A nanobody against a Tat pathway signal sequence domain protein from Roseovarius nanhaiticus

Target: MKSRYSFLFFAGALTLLSSLPAWAEEEVRAHLLIELNAAESQQDGCKLSFLALNGHPVGIAQAVFETVIFDAAGQVDRLTLLDFSDLPAARPRVRQFMIADMQCGDIGRILFNGVSTCQSPRLGDDACEAGLVLESKTDIEVTG

Starting nanobody: EVQLVESGGGLVQAGGSLRLSCVASGIDISDSILAWYRQPPGNERDWVATIYRKVLIYADSVKGRFTVSRDNAKNTLYLQMNSLEPEDTATYYCWDYQNDIWGQGTLVTVSS

The two are predicted to dock like this:
Amino acid sequence: MKSRYSFLFFAGALTLLSSLPAWAEEEVRAHLLIELNAAESQQDGCKLSFLALNGHPVGIAQAVFETVIFDAAGQVDRLTLLDFSDLPAARPRVRQFMIADMQCGDIGRILFNGVSTCQSPRLGDDACEAGLVLESKTDIEVTG
Amino acid sequence: EVQLVESGGGLVQAGGSLRLSCVASGIDISDSILAWYRQPPGNERDWVATIYRKVLIYADSVKGRFTVSRDNAKNTLYLQMNSLEPEDTATYYCWDYQNDIWGQGTLVTVSS
């Protein structure tokens, strides 16, 4: 009755379930990276610093995104346009935006809701959407 | 003092492979924005690939043939080049964006 054949098999299965998923260590390929690199509360708002890396073969002359700011309770606080300006090929850029009348801790998530303007005369129509990767180094989630 | 030193260049036949190394000192490459560039003879320096944390960005001309990786314990950036073509002949440089530092380059010659 205290034989090996029931308990030993279940222990082996549980060990396999504790393995880390392979995708958790998988590298992410992008044509355009936008990362919320820092968020700093100031007296009258939250200053957001974004890092942008354009991996297209030529520059984007202007990239403007419609974004939605969600508060910490998950409610829409506001819609705003984030103008990343020109994004040269292969060269990183930092763009900063002030979200007025809101501390950074009050922001739960920033949704990149769509492309408002993408001026890329030597690229395809979808240059600001193709291979877009959104990241955050902060507690504020960034999604698209 | 930040320094980048490339190595691993040489002569290779078309269709061959090479792995380039870029050893960094004075920076921690694990959170650096690092890139490979190449300069074909008599031409401007061309961007090849960028690595930043888990994100990889490749120029279209090398996508699927070249792979960037790094070994944080050795503070070394790698460029694995497969299916080499004569058009890949160039001096290859690594570049650190944050410090605007280039290595001295390593020459790759792909013969037909």

The site on the target combined hydrophobic strand residues, L33, L51 and L53, with charged ones, E35 and E135. Its loops contributed the stretch from E25 to A30, along with P92 and K137. The nanobody engaged mostly through CDR2, whose backbone hydrogen-bonded to that of target V28 and A30. Residues are numbered sequentially along each chain, without an antibody scheme.

All structures and binding effects here were computed, not measured, and may be mistaken. Each mutant was made from, and compared with, the best nanobody so far, called the reference.

The first mutant, K54->R, was predicted to bind better. The CDR2 lysine already had a salt bridge to target E135 and a backbone hydrogen bond to target V28. Arginine kept both, and also lay against target E26 and hydrogen-bonded to its backbone, while binder V55 gained contact with target V28. The broad guanidinium group probably served more partners than a single amine could. This became the reference.

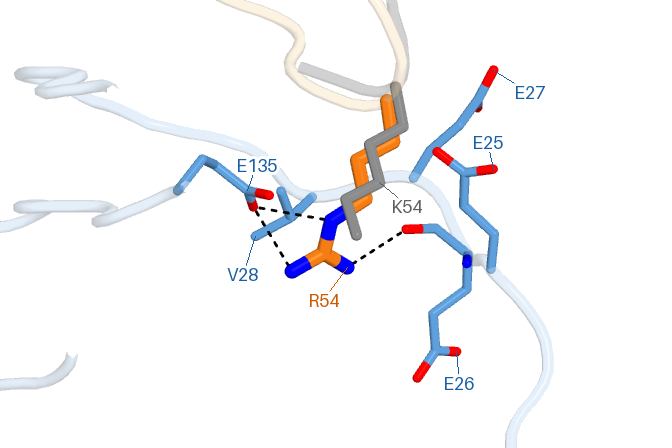
K54->R is shown near target E26, V28 and E135, with the old side chain gray, the new one orange and target residues blue. The close-ups each come from a single predicted structure, whose polar contacts are dashed; the text follows the consensus of the predictions, so the two can differ.

R54->N + Y97->L was predicted to bind far worse. The reference arginine paired with target E135, and the CDR3 tyrosine rested on target P92. The mutant could not be placed reliably, so its contacts and each mutation's share stayed unknown.

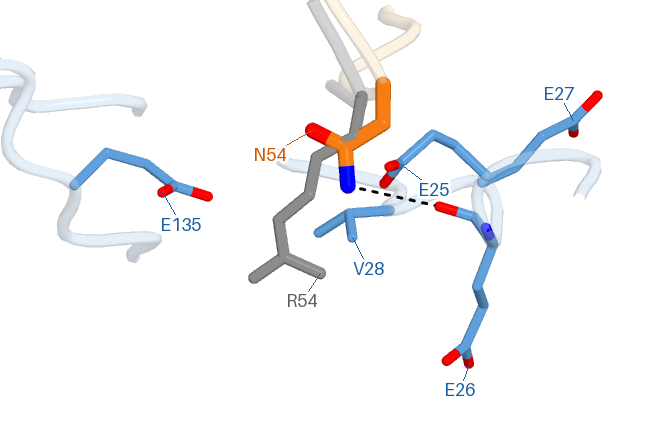
R54->N is shown near target E26, V28 and E135.

Y97->F left predicted binding about the same. Either ring rested on target P92, and binder W95 picked up target R91. The hydroxyl seemed dispensable, but the reference kept its tyrosine.

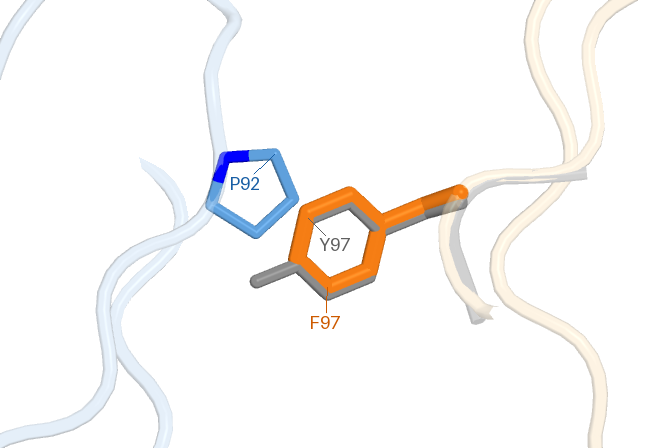
Y97->F is shown beside target P92.

With R53->Q, the nanobody was predicted to bind worse. This CDR2 arginine formed a salt bridge with target E35, though it sat near the like charge of target K137. Glutamine lost the bridge and only grazed that lysine, suggesting that the attraction had outweighed the repulsion.

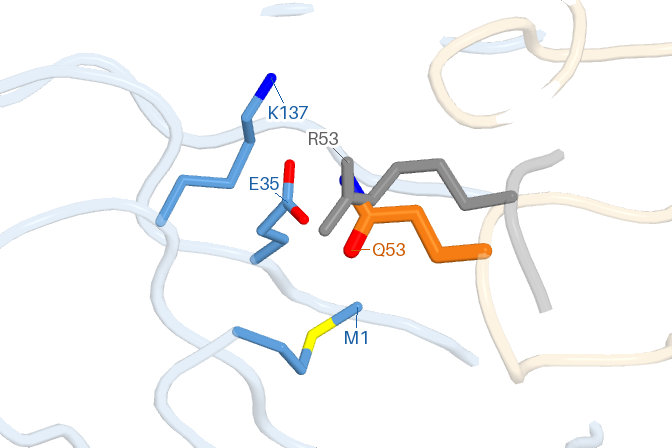
R53->Q is shown with target E35 and K137.

R54->K + W95->L was also predicted to bind worse. Lysine kept the bridge to target E135 and touched target E25, but gave up target E26. In CDR3, leucine lost the tryptophan's contact with target P92. Undoing the first mutation could explain the decline, leaving the tryptophan's value uncertain.

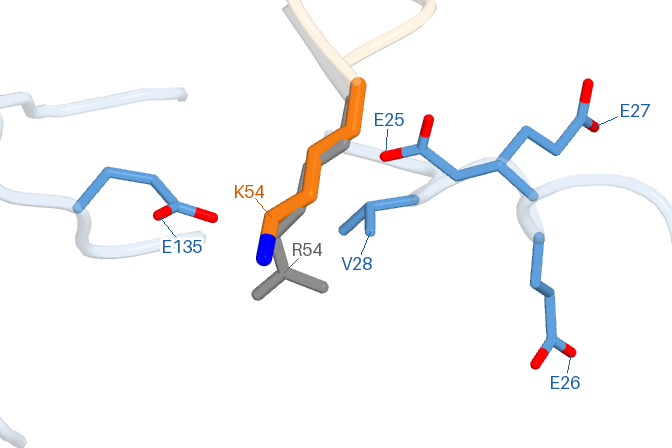
R54->K is shown near target E25, E26 and E135.

For L56->T, predicted binding was far worse. Like leucine, threonine touched target E27 and kept the CDR2 backbone bonds to target V28 and A30. Only binder V55's contact with target V28 disappeared, so the contacts did not explain so large a drop.

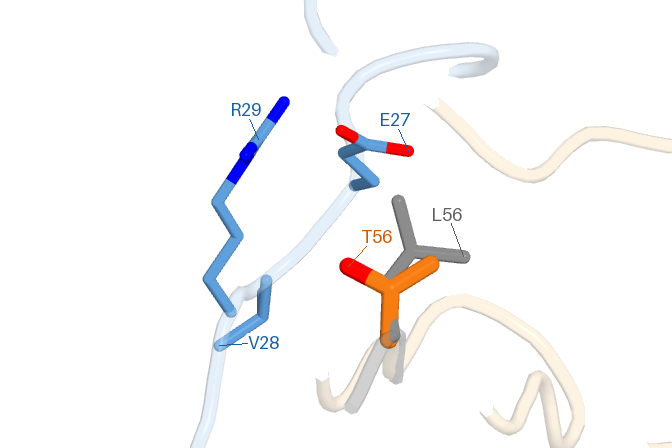
L56->T is shown alongside target E27, V28 and R29.

R54->Q + Y97->V was predicted to bind far worse, and gave no trustworthy complex. Neutral glutamine could not replace the salt bridge to target E135, and valine offered less surface than tyrosine for target P92. Either might have contributed.

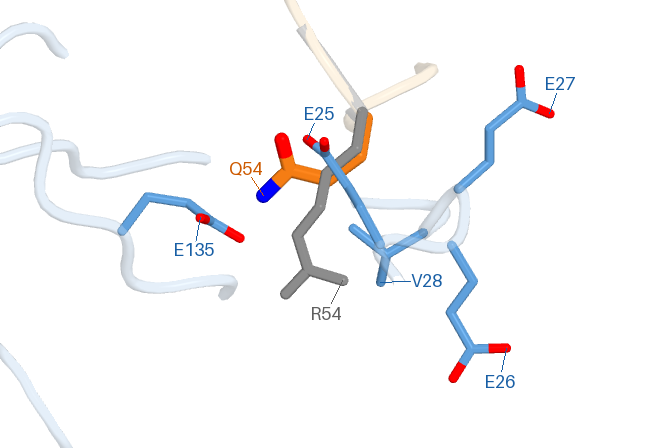
R54->Q, overlaid on the earlier design's pose, is shown near target E26 and E135.

In CDR1, I33->W was predicted to bind far worse. Isoleucine had sat against target L51, whereas the mutant had no dependable placement. The bulky indole may have been too large for that space.

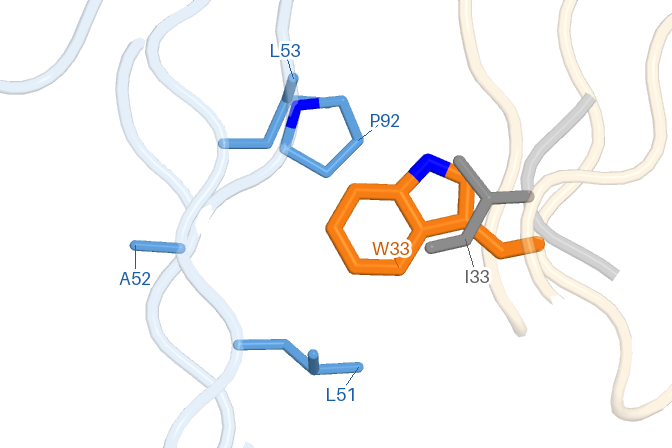
I33->W is shown with target L51, L53 and P92.

The pair L56->Y + Y97->R made predicted binding far worse. It put a large ring where leucine had met target E27, and a charge where tyrosine had met target P92. The resulting arrangement was uncertain, and neither mutation could be singled out.

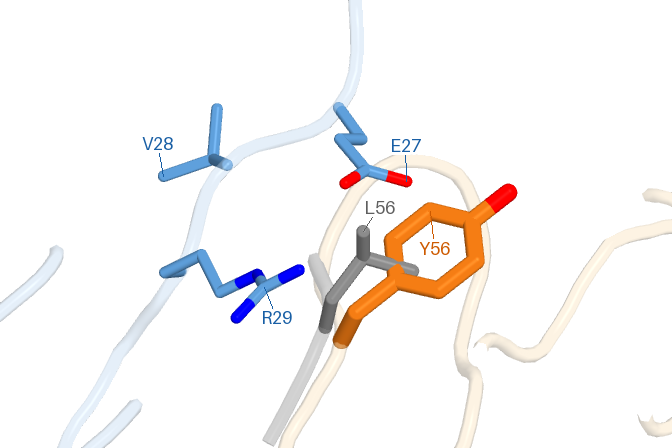
L56->Y is shown alongside target E27, V28 and R29.

Y52->F was predicted to bind far worse. This CDR2 tyrosine nestled among target L33, L51 and L53 while hydrogen-bonding to target E35. Phenylalanine lacks only the hydroxyl, yet no reliable complex emerged, which pointed to that hydrogen bond as an anchor.

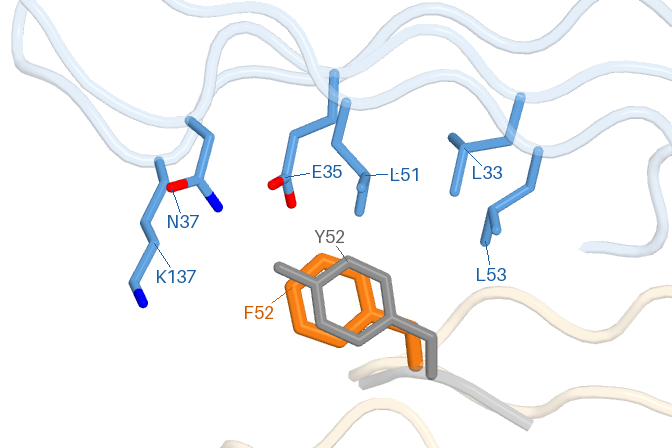
Y52->F is shown among target L33, E35, L51 and L53.

I57->V, also in CDR2, was predicted to bind far worse. Isoleucine touched target A30, L53 and G55, but valine, one carbon smaller, no longer reached A30. Binder T50 replaced binder Y52 against target L53, and binder V55 lost target V28. Reach appeared to matter here.

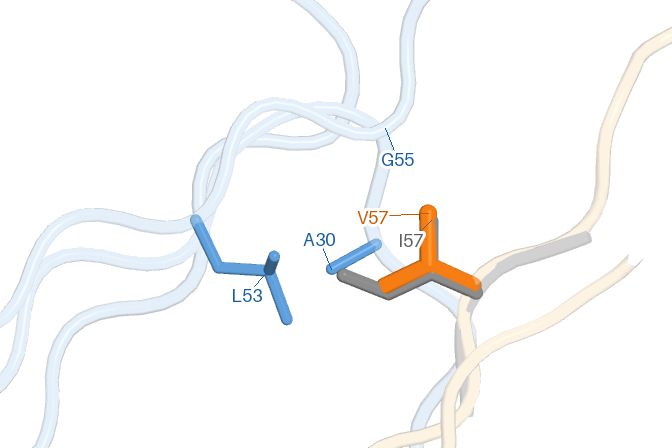
I57->V is shown with target A30, L53 and G55.

Combining R53->E + R54->N gave a mutant predicted to bind far worse. Glutamate paired with target K137, but binder D31 lost its own bridge to that lysine. Asparagine kept the hydrogen bonds to the backbone of target E26 and V28. Both arginine salt bridges, to target E35 and E135, were gone, a likely cost on this acidic surface.

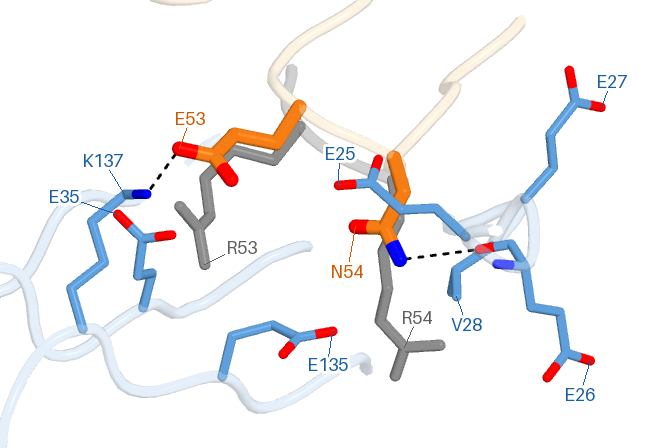
R53->E + R54->N is shown with target E26, E35, E135 and K137.

D31->Y + V55->E was predicted to bind far worse. The CDR1 aspartate had paired with target K137, and the CDR2 valine had touched target V28 and L33. Removing a salt bridge and pushing a charge against hydrophobic residues were both plausible costs, but there was no credible structure to distinguish them.

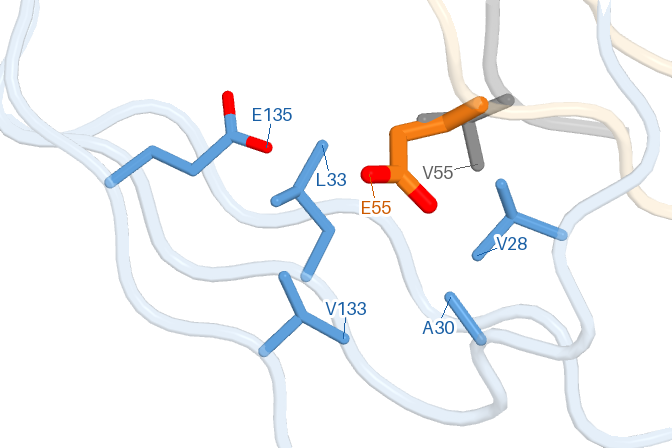
V55->E is shown near target V28, L33 and E135.

The prediction for L56->R + I57->P was far worse binding. Arginine gained a salt bridge to target E27, but the backbone bonds to target V28 and A30 vanished. Proline retained only target G55, and binder W47, Y52 and V55 each lost some packing. Proline's constrained ring may have distorted the backbone pairing, though it was never tried alone.

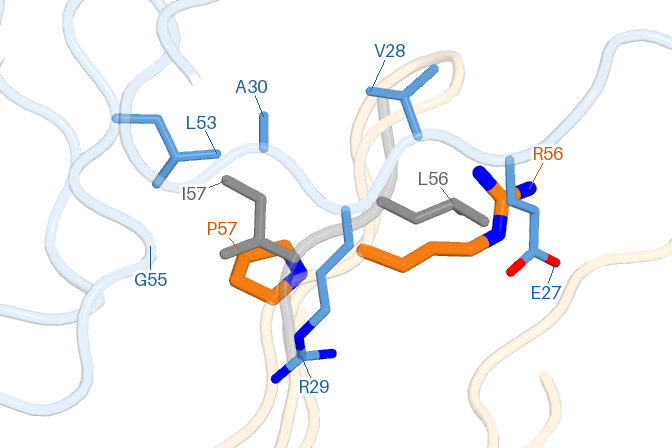
L56->R + I57->P is shown with target E27, V28, A30 and G55.

Y97->D was predicted to bind about as well as the reference, and was not kept. Aspartate still touched target P92, while binder I33 gained target L53 and binder W95 gained target R91. Position 97 apparently did not need an aromatic ring.

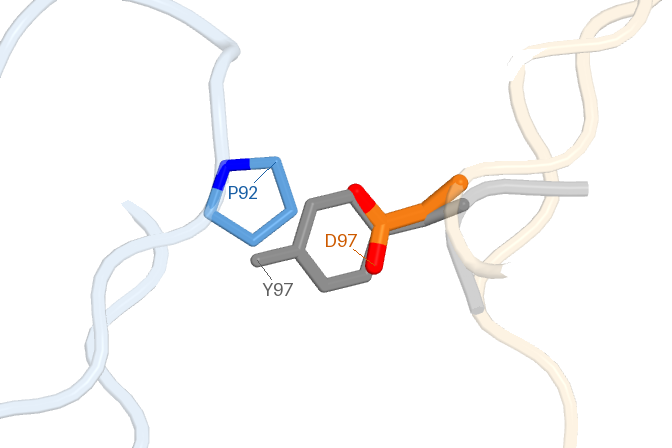
Y97->D is shown beside target P92.

With I33->T, predicted binding became far worse. Where isoleucine had pressed against target L51, threonine only brushed it and target P92. Binder Y52 lost target L51 and L53, and binder V55 lost target V28, although binder T50 gained target L53. A smaller, polar side chain probably supported this hydrophobic patch poorly.

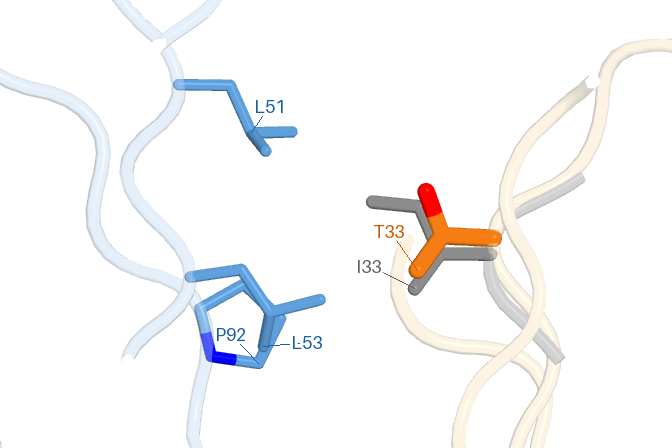
I33->T is shown with target L51, L53 and P92.

I33->L + I57->M was predicted to bind better. Leucine traded target L51 for P92. Methionine kept target A30 and L53, gave up G55, and extended to target L32 and L33. Binder T50 and Y97 gained target L53 and L51, respectively, while binder Y52 lost target L53 and binder V55 lost target V28. The longer, flexible methionine may have filled the hydrophobic surface more fully, but the credit belonged to the pair, and both were carried forward.

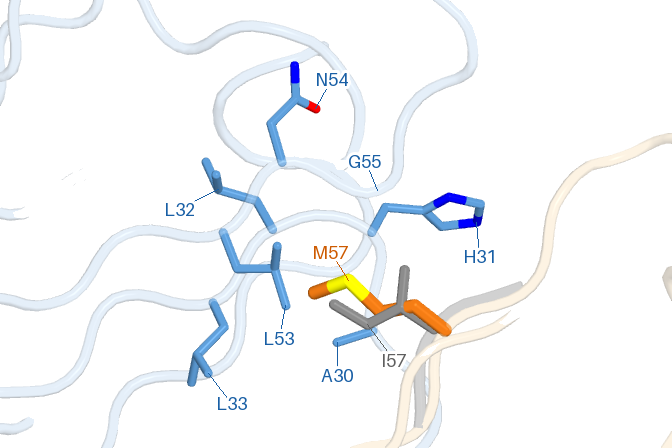
I57->M is shown among target A30, L32, L33 and L53.

The best design overall therefore carried I33->L + K54->R + I57->M. It was predicted to bind far better than the starting nanobody, and its interface was modelled with confidence.

Final nanobody: EVQLVESGGGLVQAGGSLRLSCVASGIDISDSLLAWYRQPPGNERDWVATIYRRVLMYADSVKGRFTVSRDNAKNTLYLQMNSLEPEDTATYYCWDYQNDIWGQGTLVTVSS

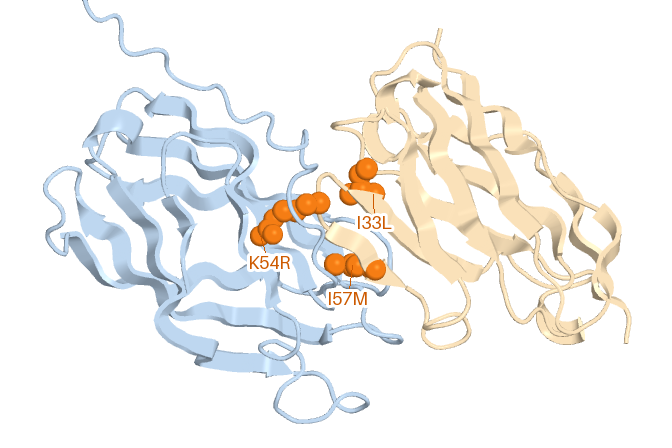
The whole final complex is shown with the target pale blue, the binder pale orange, and the side chains from I33->L + K54->R + I57->M as orange spheres.

Taken together, the predictions favored a binder whose CDR2 carried the interface, with the backbone at positions 54 and 56 paired to target V28 and A30. They favored tyrosine at 52, offering a ring to the target's leucines and a hydroxyl to its E35, and arginines at 53 and 54 for target E35 and E135. Around these they favored medium-sized hydrophobic side chains: leucine at 56, and leucine at 33 together with methionine at 57. Binder D31 and V55 were best retained, although they were only changed jointly. Position 97 was more forgiving, accepting phenylalanine or aspartate.

The predictions argued against removing the hydroxyl at 52, giving up the positive charges in CDR2, shortening 57, placing threonine at 56, or making 33 very bulky or small and polar. On the less direct evidence of paired mutations, they also disfavored an acid at 55 and a proline beside the paired backbone.